# A nanobody against a DUF5655 domain-containing protein

A lysine on one of the target's strands stood out in the binding site, holding the starting nanobody's CDR3 loop through salt bridges. Beside it, a hydrophobic surface ran across strands and a helix toward a group of loops. The target was a DUF5655 domain-containing protein from Deltaproteobacteria, and the sequence used may represent one domain of it. All structures and effects reported here were computed by a predictive model and may differ from real binding.

Target sequence: MFTIDSEYLWLYNHRMRAVSLFGEKRLVTNRNEKDFAVVEIKIWKVPKSEYYQEGRKFSLFLVYLGEVVIGIDNHKPKGPHLHLGNKKVPYDFKDEETLLVDFWDLVRKAGFEP

Starting nanobody (VHH): QVQLQESGGGLVQSGGSLRLSCAASRNISDFFDMGWYRQAPGNQRELVASISFIGITDYVDSVKGRFTISRDIAENTVYLQMNSLNPEDTAVYYCKGWDIEGPGGYDYWGKGTQVTVSS

Predicted structure:
């Protein structure tokens, strides 16, 4: 089955010079039930610009029962922010290692195990 | 201004049960998680049970199978049902909420309720 990554296509169509730093898609286990959530992580190094002042483009999501439960992304024009269900707050991006730690800590705190 | 108020503590004999309540002054679904902690004299405050904003729970090993955390969103209340109590469960029990909306996240604590289990 052929599937095109929409975020990759977006980067290509906007002629961005991006280098993938990290990518992962996997299941995580609900602590209480015998079901799963999906985690998808994408982190690129991109040229620093007005829109990507961090020199990074990233999206990290946990999806459970068809809903985004946790997200961290820096999609334009908002800059880095965190999604908790319908709630959104600014996210203080430091580096990709801290980003990954913060995301996985939230995943575990929400009740899922890698 | 967030206020958490515990109730339901008291004196109970070993093997007995108690139900603690934590009433919040605002919508409890606004907390990323809520939980119960306890502190016995001379000890550090320790996690007992937690419930995340989507309802997934966790427990410290010493209370698994005996304690149950739950919530009623409509009543803005989190509960701790404590069964098969023993003297080692004697402590002040605190309700905690964690909210990510504040700078760097905030822990909000109740004032605590005493639970005393006699032999």
């Amino acid at each position: 089955m052929f599937t095109i990554d929409s975020e990759y296509l977006w980067l290509y169509n906007h002629r961005m010079r991006a280098v993938s730093l990290f990518g992962e898609k996997r299941l995580v286990t609900n602590r209480n039930e015998k079901d799963f959530a999906v985690v998808e992580i994408k982190i690129w190094k991109v040229p620093k610009s007005e829109y990507y002042q961090e020199g990074r483009k990233f999206s990290l999501f946990l999806v459970y029962l068809g809903e985004v439960v946790i997200g961290i992304d820096n999609h334009k024009p908002k800059g880095p922010h965190l999604h908790l269900g319908n709630k959104k707050v600014p996210y203080d991006f430091k580096d990709e290692e801290t980003l990954l730690v913060d995301f996985w800590d939230l995943v575990r705190k929400a009740g899922f195990e890698p | 201004q967030v206020q958490l108020q515990e109730s339901g503590g008291g004196l109970v004999q070993s093997g007995g049960s108690l139900r603690l309540s934590c009433a919040a002054s605002r919508n409890i679904s606004d907390f990323f998680d809520m939980g119960w902690y306890r502190q016995a004299p001379g000890n550090q405050r320790e996690l007992v049970a937690s419930i995340s904003f989507i309802g997934i729970t966790d427990y410290v090993d010493s209370v698994k199978g005996r304690f149950t955390i739950s919530r009623d969103i409509a009543e803005n209340t989190v509960y701790l049902q404590m069964n098969s109590l023993n003297p080692e469960d004697t402590a002040v029990y605190y309700c905690k909420g964690w909210d990510i909306e504040g700078p760097g996240g905030y822990d909000y604590w109740g004032k605590g309720t005493q639970v005393t289990v006699s032999s």

Residues were numbered sequentially along each chain, without an antibody numbering scheme. Each step made one change to the best design so far, the incumbent, and was compared with it.

## CDR3 and CDR2 along the strands and helix

The first change was P103G in CDR3, where the proline had no stable contact with the target. It was predicted to be advantageous and was carried forward. The glycine only grazed target P90, while the backbone of binder I100 gained a hydrogen bond to target K87 and binder W98 lost its packing on target L106. Removing the rigid proline probably allowed the loop to settle differently.

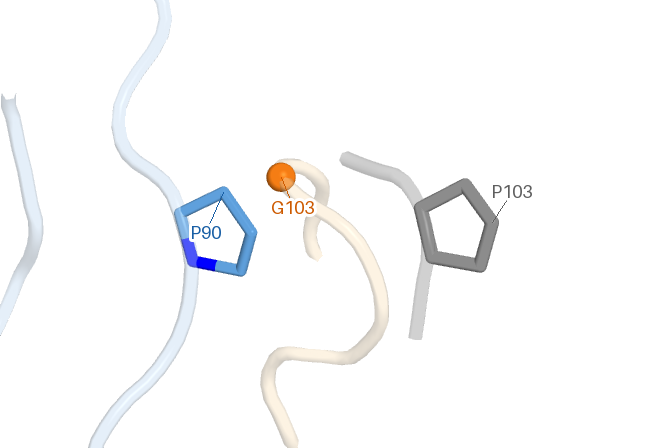
P103G near target P90, with the old binder laid onto the new pose, the old side chain gray, the new residue orange and target residues blue. Each close-up shows one of several predicted models, with close polar atoms joined by dashes; the text goes by what most predictions agree on, which may be fewer bonds.

S52N altered a CDR2 serine that rested on A110 of the target helix and hydrogen-bonded to its backbone. The variant came out behind in the prediction. Asparagine kept those contacts and also bonded to the backbone of target K109, while the backbone bond to target K87 passed from binder I100 to binder D30. The larger side chain may have displaced the binder enough to outweigh its added bond.

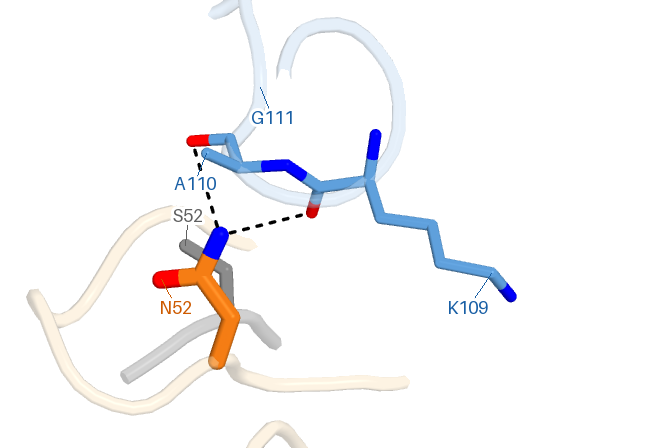
S52N beside target K109, A110 and G111.

In CDR3, I100L replaced an isoleucine lying against L82, L84 and V89 on the target's strands. This was predicted to be highly damaging. The model found no reliable placement for the variant, so its contacts could not be assessed. Leucine is equally hydrophobic but branches farther from the backbone, suggesting that shape mattered on this surface.

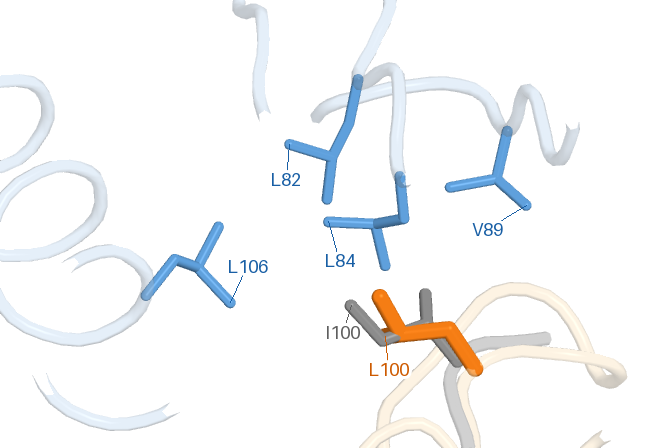
I100L with target L82, L84, V89 and L106.

S52T returned to the serine bonded to target A110. It was predicted to be tolerated, with no clear gain, and the incumbent stayed. Threonine reproduced both the packing and the hydrogen bond, consistent with a position suited to a small hydroxyl side chain.

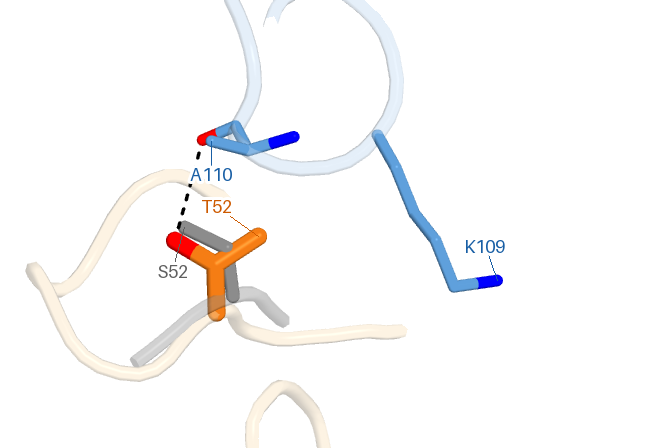
S52T next to target K109 and A110.

The neighboring change, F53Q, removed a ring that covered target V69 and L84. The resulting design was predicted to bind worse. Glutamine made only glancing contact with target L84 and G85. Binder I54 shifted from target V69 to Y64, and binder W98 returned to target L106, while binder I100 lost its backbone bond. A polar amide was probably a poor substitute for a ring on this nonpolar patch.

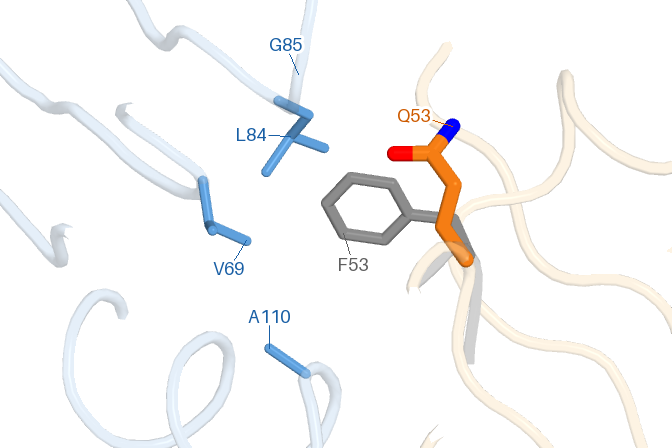
F53Q with target V69, L84, G85 and A110.

## CDR2 at the target's loops

Binder I56 packed against N32, G111 and F112 in the target's loops, and I56M gave it an unbranched, flexible side chain. The variant fell far behind in the prediction. No dependable complex was modelled, leaving the cause uncertain, although methionine may have lacked the compact shape that fitted there.

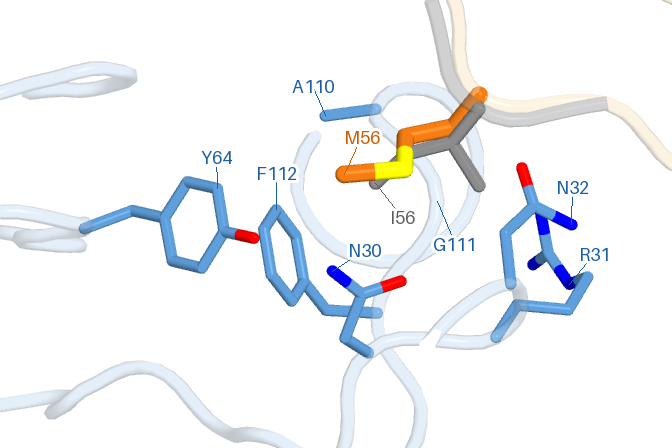
I56M among target N32, Y64, G111 and F112.

I56Y put a phenolic ring in place of the same isoleucine between the target's loops. Much worse binding was predicted. Here too the binder's position was unresolved, and the ring may have been too bulky for the space.

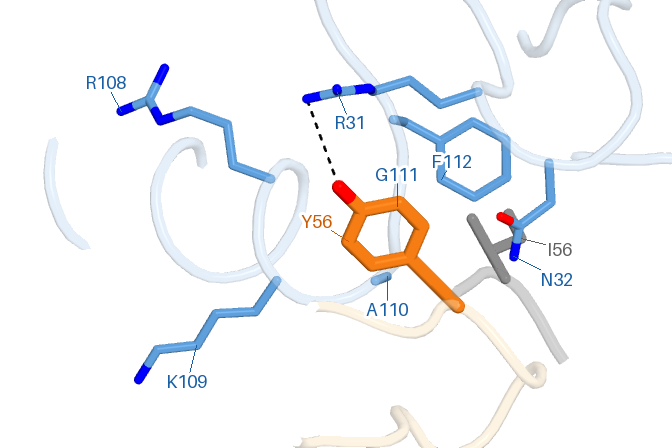
I56Y near target R31, N32, G111 and F112.

With I56L, the residue touching target N32, G111 and F112 kept its size but changed its branching. It came out behind in the prediction. Leucine retained only the contact with F112. Elsewhere, binder I54 reached target Y64 and binder W98 reached target L106, while the I100 backbone bond disappeared. Moving the branch apparently left the side chain unable to span both loops.

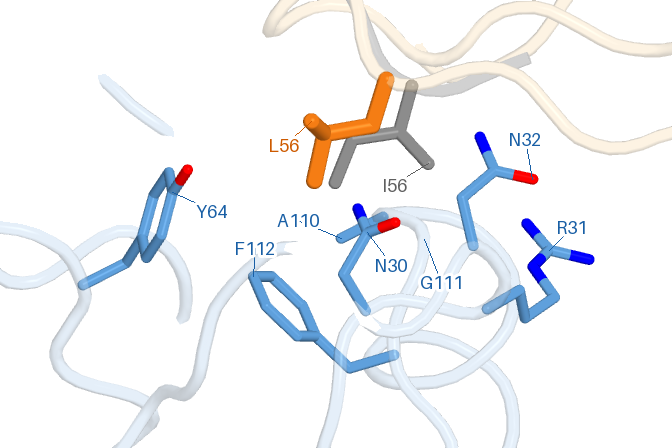
I56L with target N32, Y64, G111 and F112.

## CDR1 and CDR2 around the helix and loops

D30P changed a CDR1 aspartate that only brushed target K87. The prediction was that it would be severely damaging. The variant could not be placed with confidence. Since the aspartate contributed little direct contact, proline may have distorted CDR1 by restricting the backbone and removing its amide hydrogen.

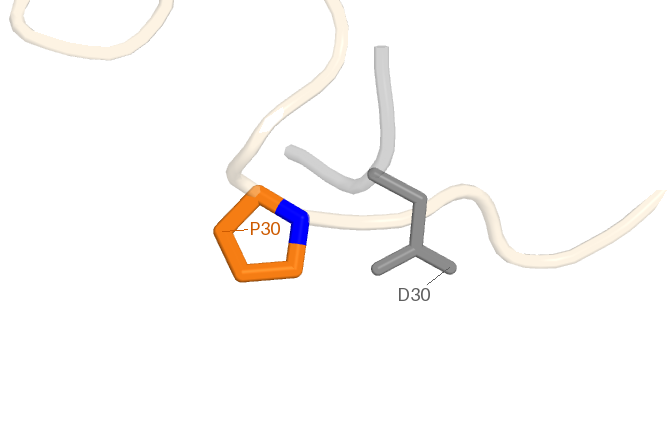
D30P with the variant laid onto the earlier design's pose, where no target residue is close enough to be drawn.

S52F exchanged the serine hydrogen-bonded to target A110 for a large aromatic residue. This variant was predicted to bind far worse, and it yielded no trustworthy pose. Together with the asparagine and threonine results, this suggested little spare room against the helix backbone. Phenylalanine also had no side-chain group to replace the serine's hydrogen bond.

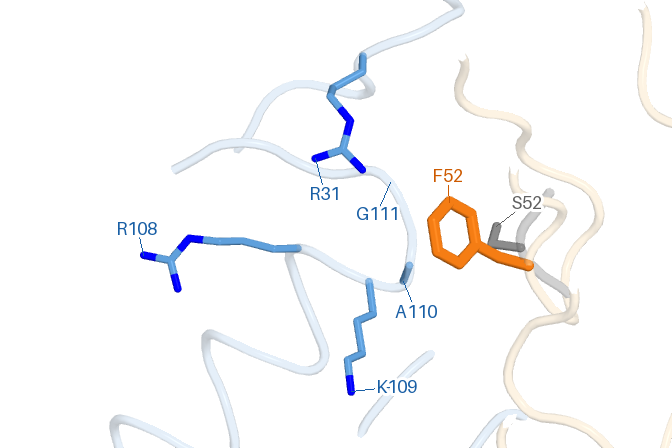
S52F beside target K109, A110 and G111.

T57W altered a CDR2 threonine that hydrogen-bonded to target N32, partly through its own backbone. The design came out ahead in the prediction and became the incumbent. Tryptophan preserved the hydrogen bonding and added packing on N32. Binder D58 formed a salt bridge with target R31, and binder W98 regained target L106. The broad ring and the new charge pair probably secured this edge of the interface. The I100 backbone bond was lost, so it was evidently dispensable.

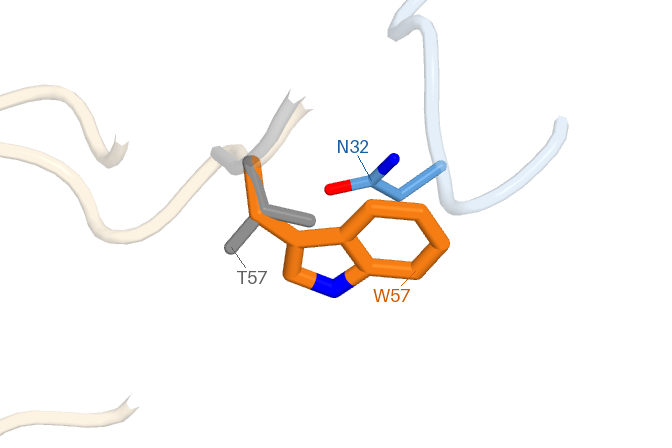
T57W against target N32.

In the new incumbent, binder I56 touched target N30, G111 and F112, and I56V shortened it by one carbon. The change was predicted to be strongly damaging. Valine contacted target N32 and G111 but missed F112, and binder D33 lost its packing and salt bridge with target K109. Isoleucine's branching thus seemed insufficient without its reach.

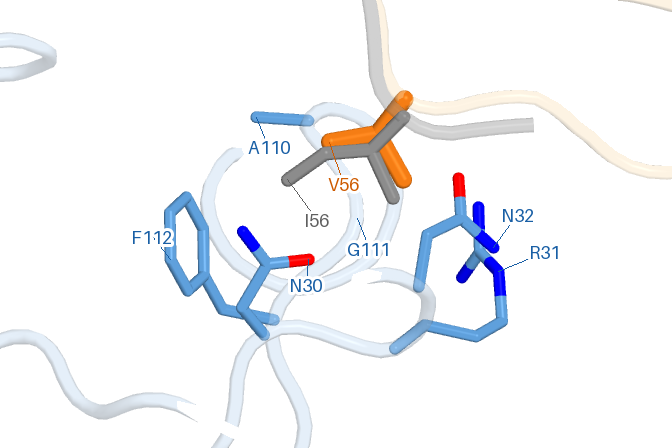
I56V with target N30, N32, G111 and F112.

D33N neutralized the CDR1 aspartate that packed on target K109 and paired with its charge. Worse binding was predicted. Asparagine instead hydrogen-bonded to the K109 backbone, and binder K96 was no longer close to that like-charged lysine. Neither effect appeared to compensate for removing the acid, which may have helped balance the positive charges nearby.

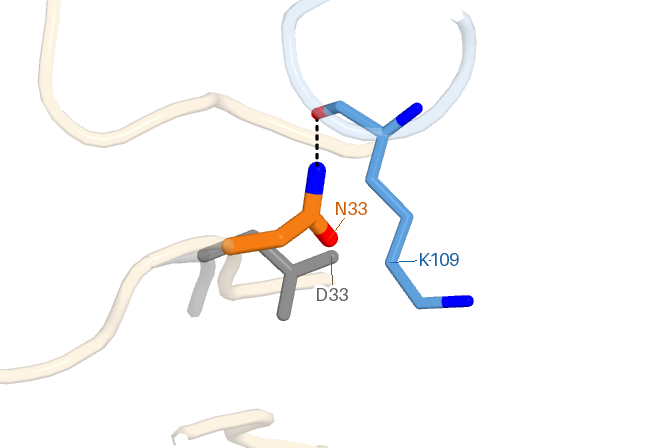
D33N next to target K109.

## CDR2 and CDR1 across the hydrophobic surface

I54L changed the branching of a CDR2 residue that lay on target V69 and F112. It was predicted to be advantageous and joined P103G and T57W in the incumbent. Leucine touched the same target residues, while binder D33 lost its packing and salt bridge with target K109. The contacts did not explain the gain, though a subtly better fit was possible. The result also indicated that the salt bridge was not essential, so its loss may not fully account for the D33N outcome.

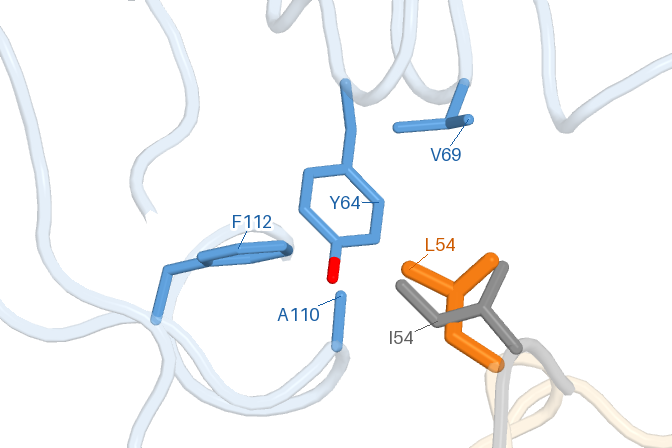
I54L with target Y64, V69, A110 and F112.

D30T revisited the aspartate at the fringe of target K87. The variant came out about level in the prediction and was not retained. Threonine made no persistent target contact. This supported the inference that proline's effect at this position had arisen from the backbone rather than from losing the charge.

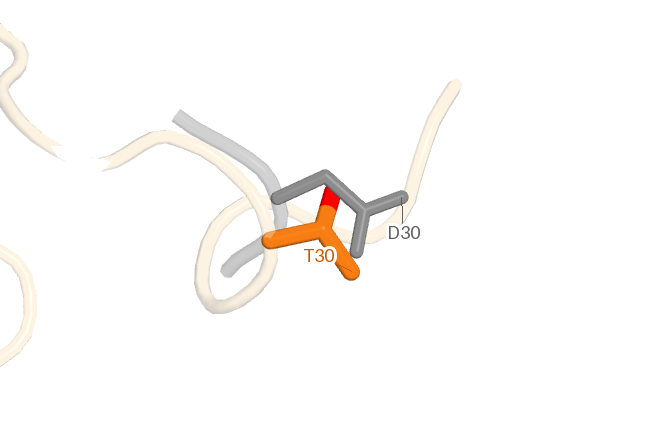
D30T, with no target residue close enough to be drawn.

Binder F32 in CDR1 bridged I70 and L84 on the target's strands and L106, K109 and A110 on its helix. F32E, which made it acidic, was predicted to bind much worse. Glutamate kept L84 and turned to target K87, forming a salt bridge but abandoning the other contacts. Binder W98 moved from target L106 to L84, and binder D33 touched target K109 again. The charge pair probably could not repay the loss of an aromatic ring from this hydrophobic center.

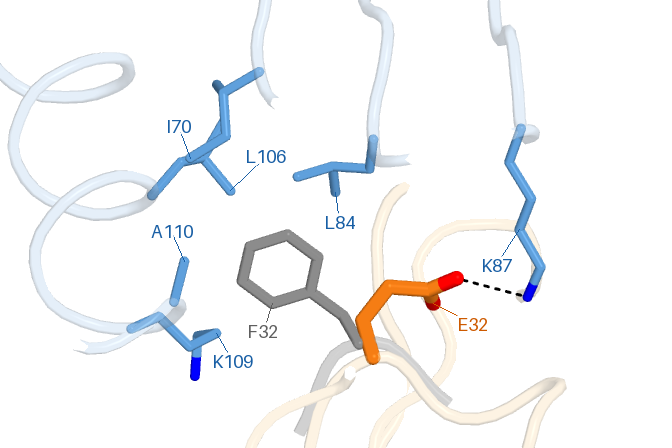
F32E with target I70, L84, K87, L106, K109 and A110.

F32W enlarged the same ring between the target's strands and helix. It came out behind in the prediction. Tryptophan kept all the phenylalanine's partners and added a hydrogen bond to the backbone of target L106, but binder L54 lost contact with target V69. The extra bulk may have pushed CDR2 out of position.

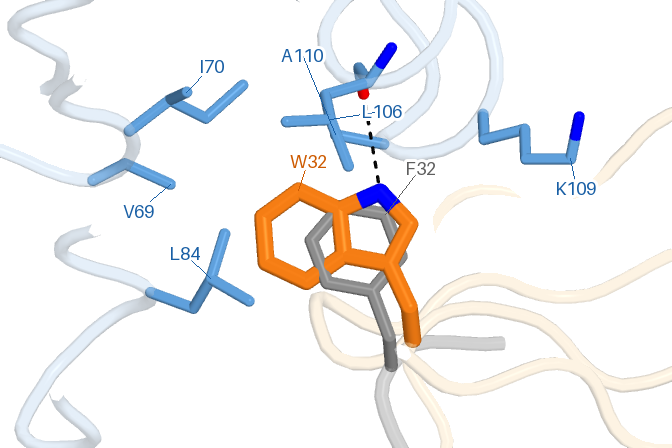
F32W with target V69, I70, L84, L106, K109 and A110.

I56F introduced a phenyl ring where isoleucine met target N30, G111 and F112. It was predicted to be very damaging. The ring kept those contacts and also reached target N32 and Y64. However, binder W57 lost a hydrogen bond to N32, and binder D58 lost its salt bridge with target R31. The wider packing apparently came at the expense of its neighbors' polar interactions.

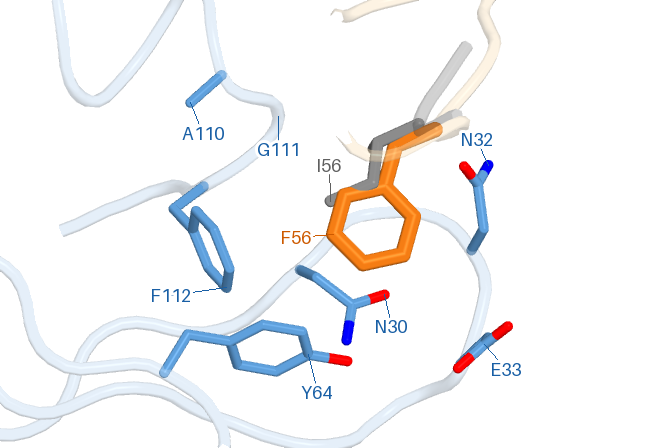
I56F among target N30, N32, Y64, G111 and F112.

## The assembled interface

The best design carried I54L, T57W and P103G. It was predicted to bind far better than the starting nanobody, although its modelled interface was only moderately confident.

Final sequence: QVQLQESGGGLVQSGGSLRLSCAASRNISDFFDMGWYRQAPGNQRELVASISFLGIWDYVDSVKGRFTISRDIAENTVYLQMNSLNPEDTAVYYCKGWDIEGGGGYDYWGKGTQVTVSS

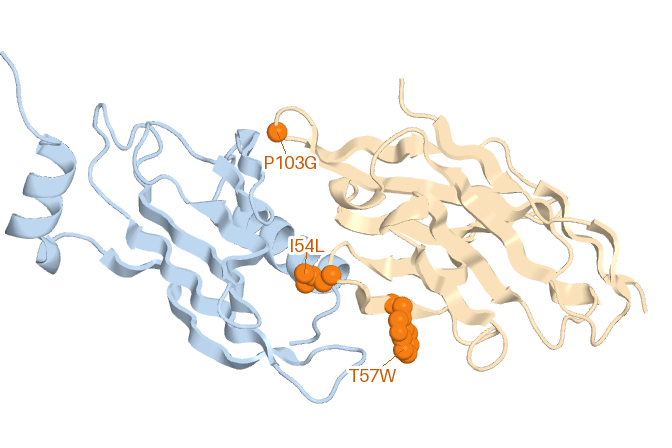
The whole final complex, with the target pale blue, the binder pale orange and the side chains that differ from the start shown as orange spheres.

The predictions favored closely fitted hydrophobic side chains across the target's strands and helix. Phenylalanine suited binder position 32, between target I70, L84 and the helix, and isoleucine suited position 100, on target L82, L84 and V89. Position 53 favored phenylalanine over glutamine, and position 54 favored leucine against target V69 and F112. Position 56 was especially selective, with isoleucine preferred to every alternative tried beside target G111 and F112.

Around this core, the predictions favored serine or threonine at binder position 52 for the backbone of target A110, tryptophan at 57 for target N32, and glycine over proline at 103. Aspartate was preferred to asparagine at 33, and binder D58 and D99 paired with target R31 and K87, though neither was varied. The features to avoid were proline at 30, larger side chains than threonine at 52, charge or extra bulk at 32, and even conservative replacements at 56 and 100. Additional contacts offered no predicted benefit where they disturbed the fit of neighboring residues.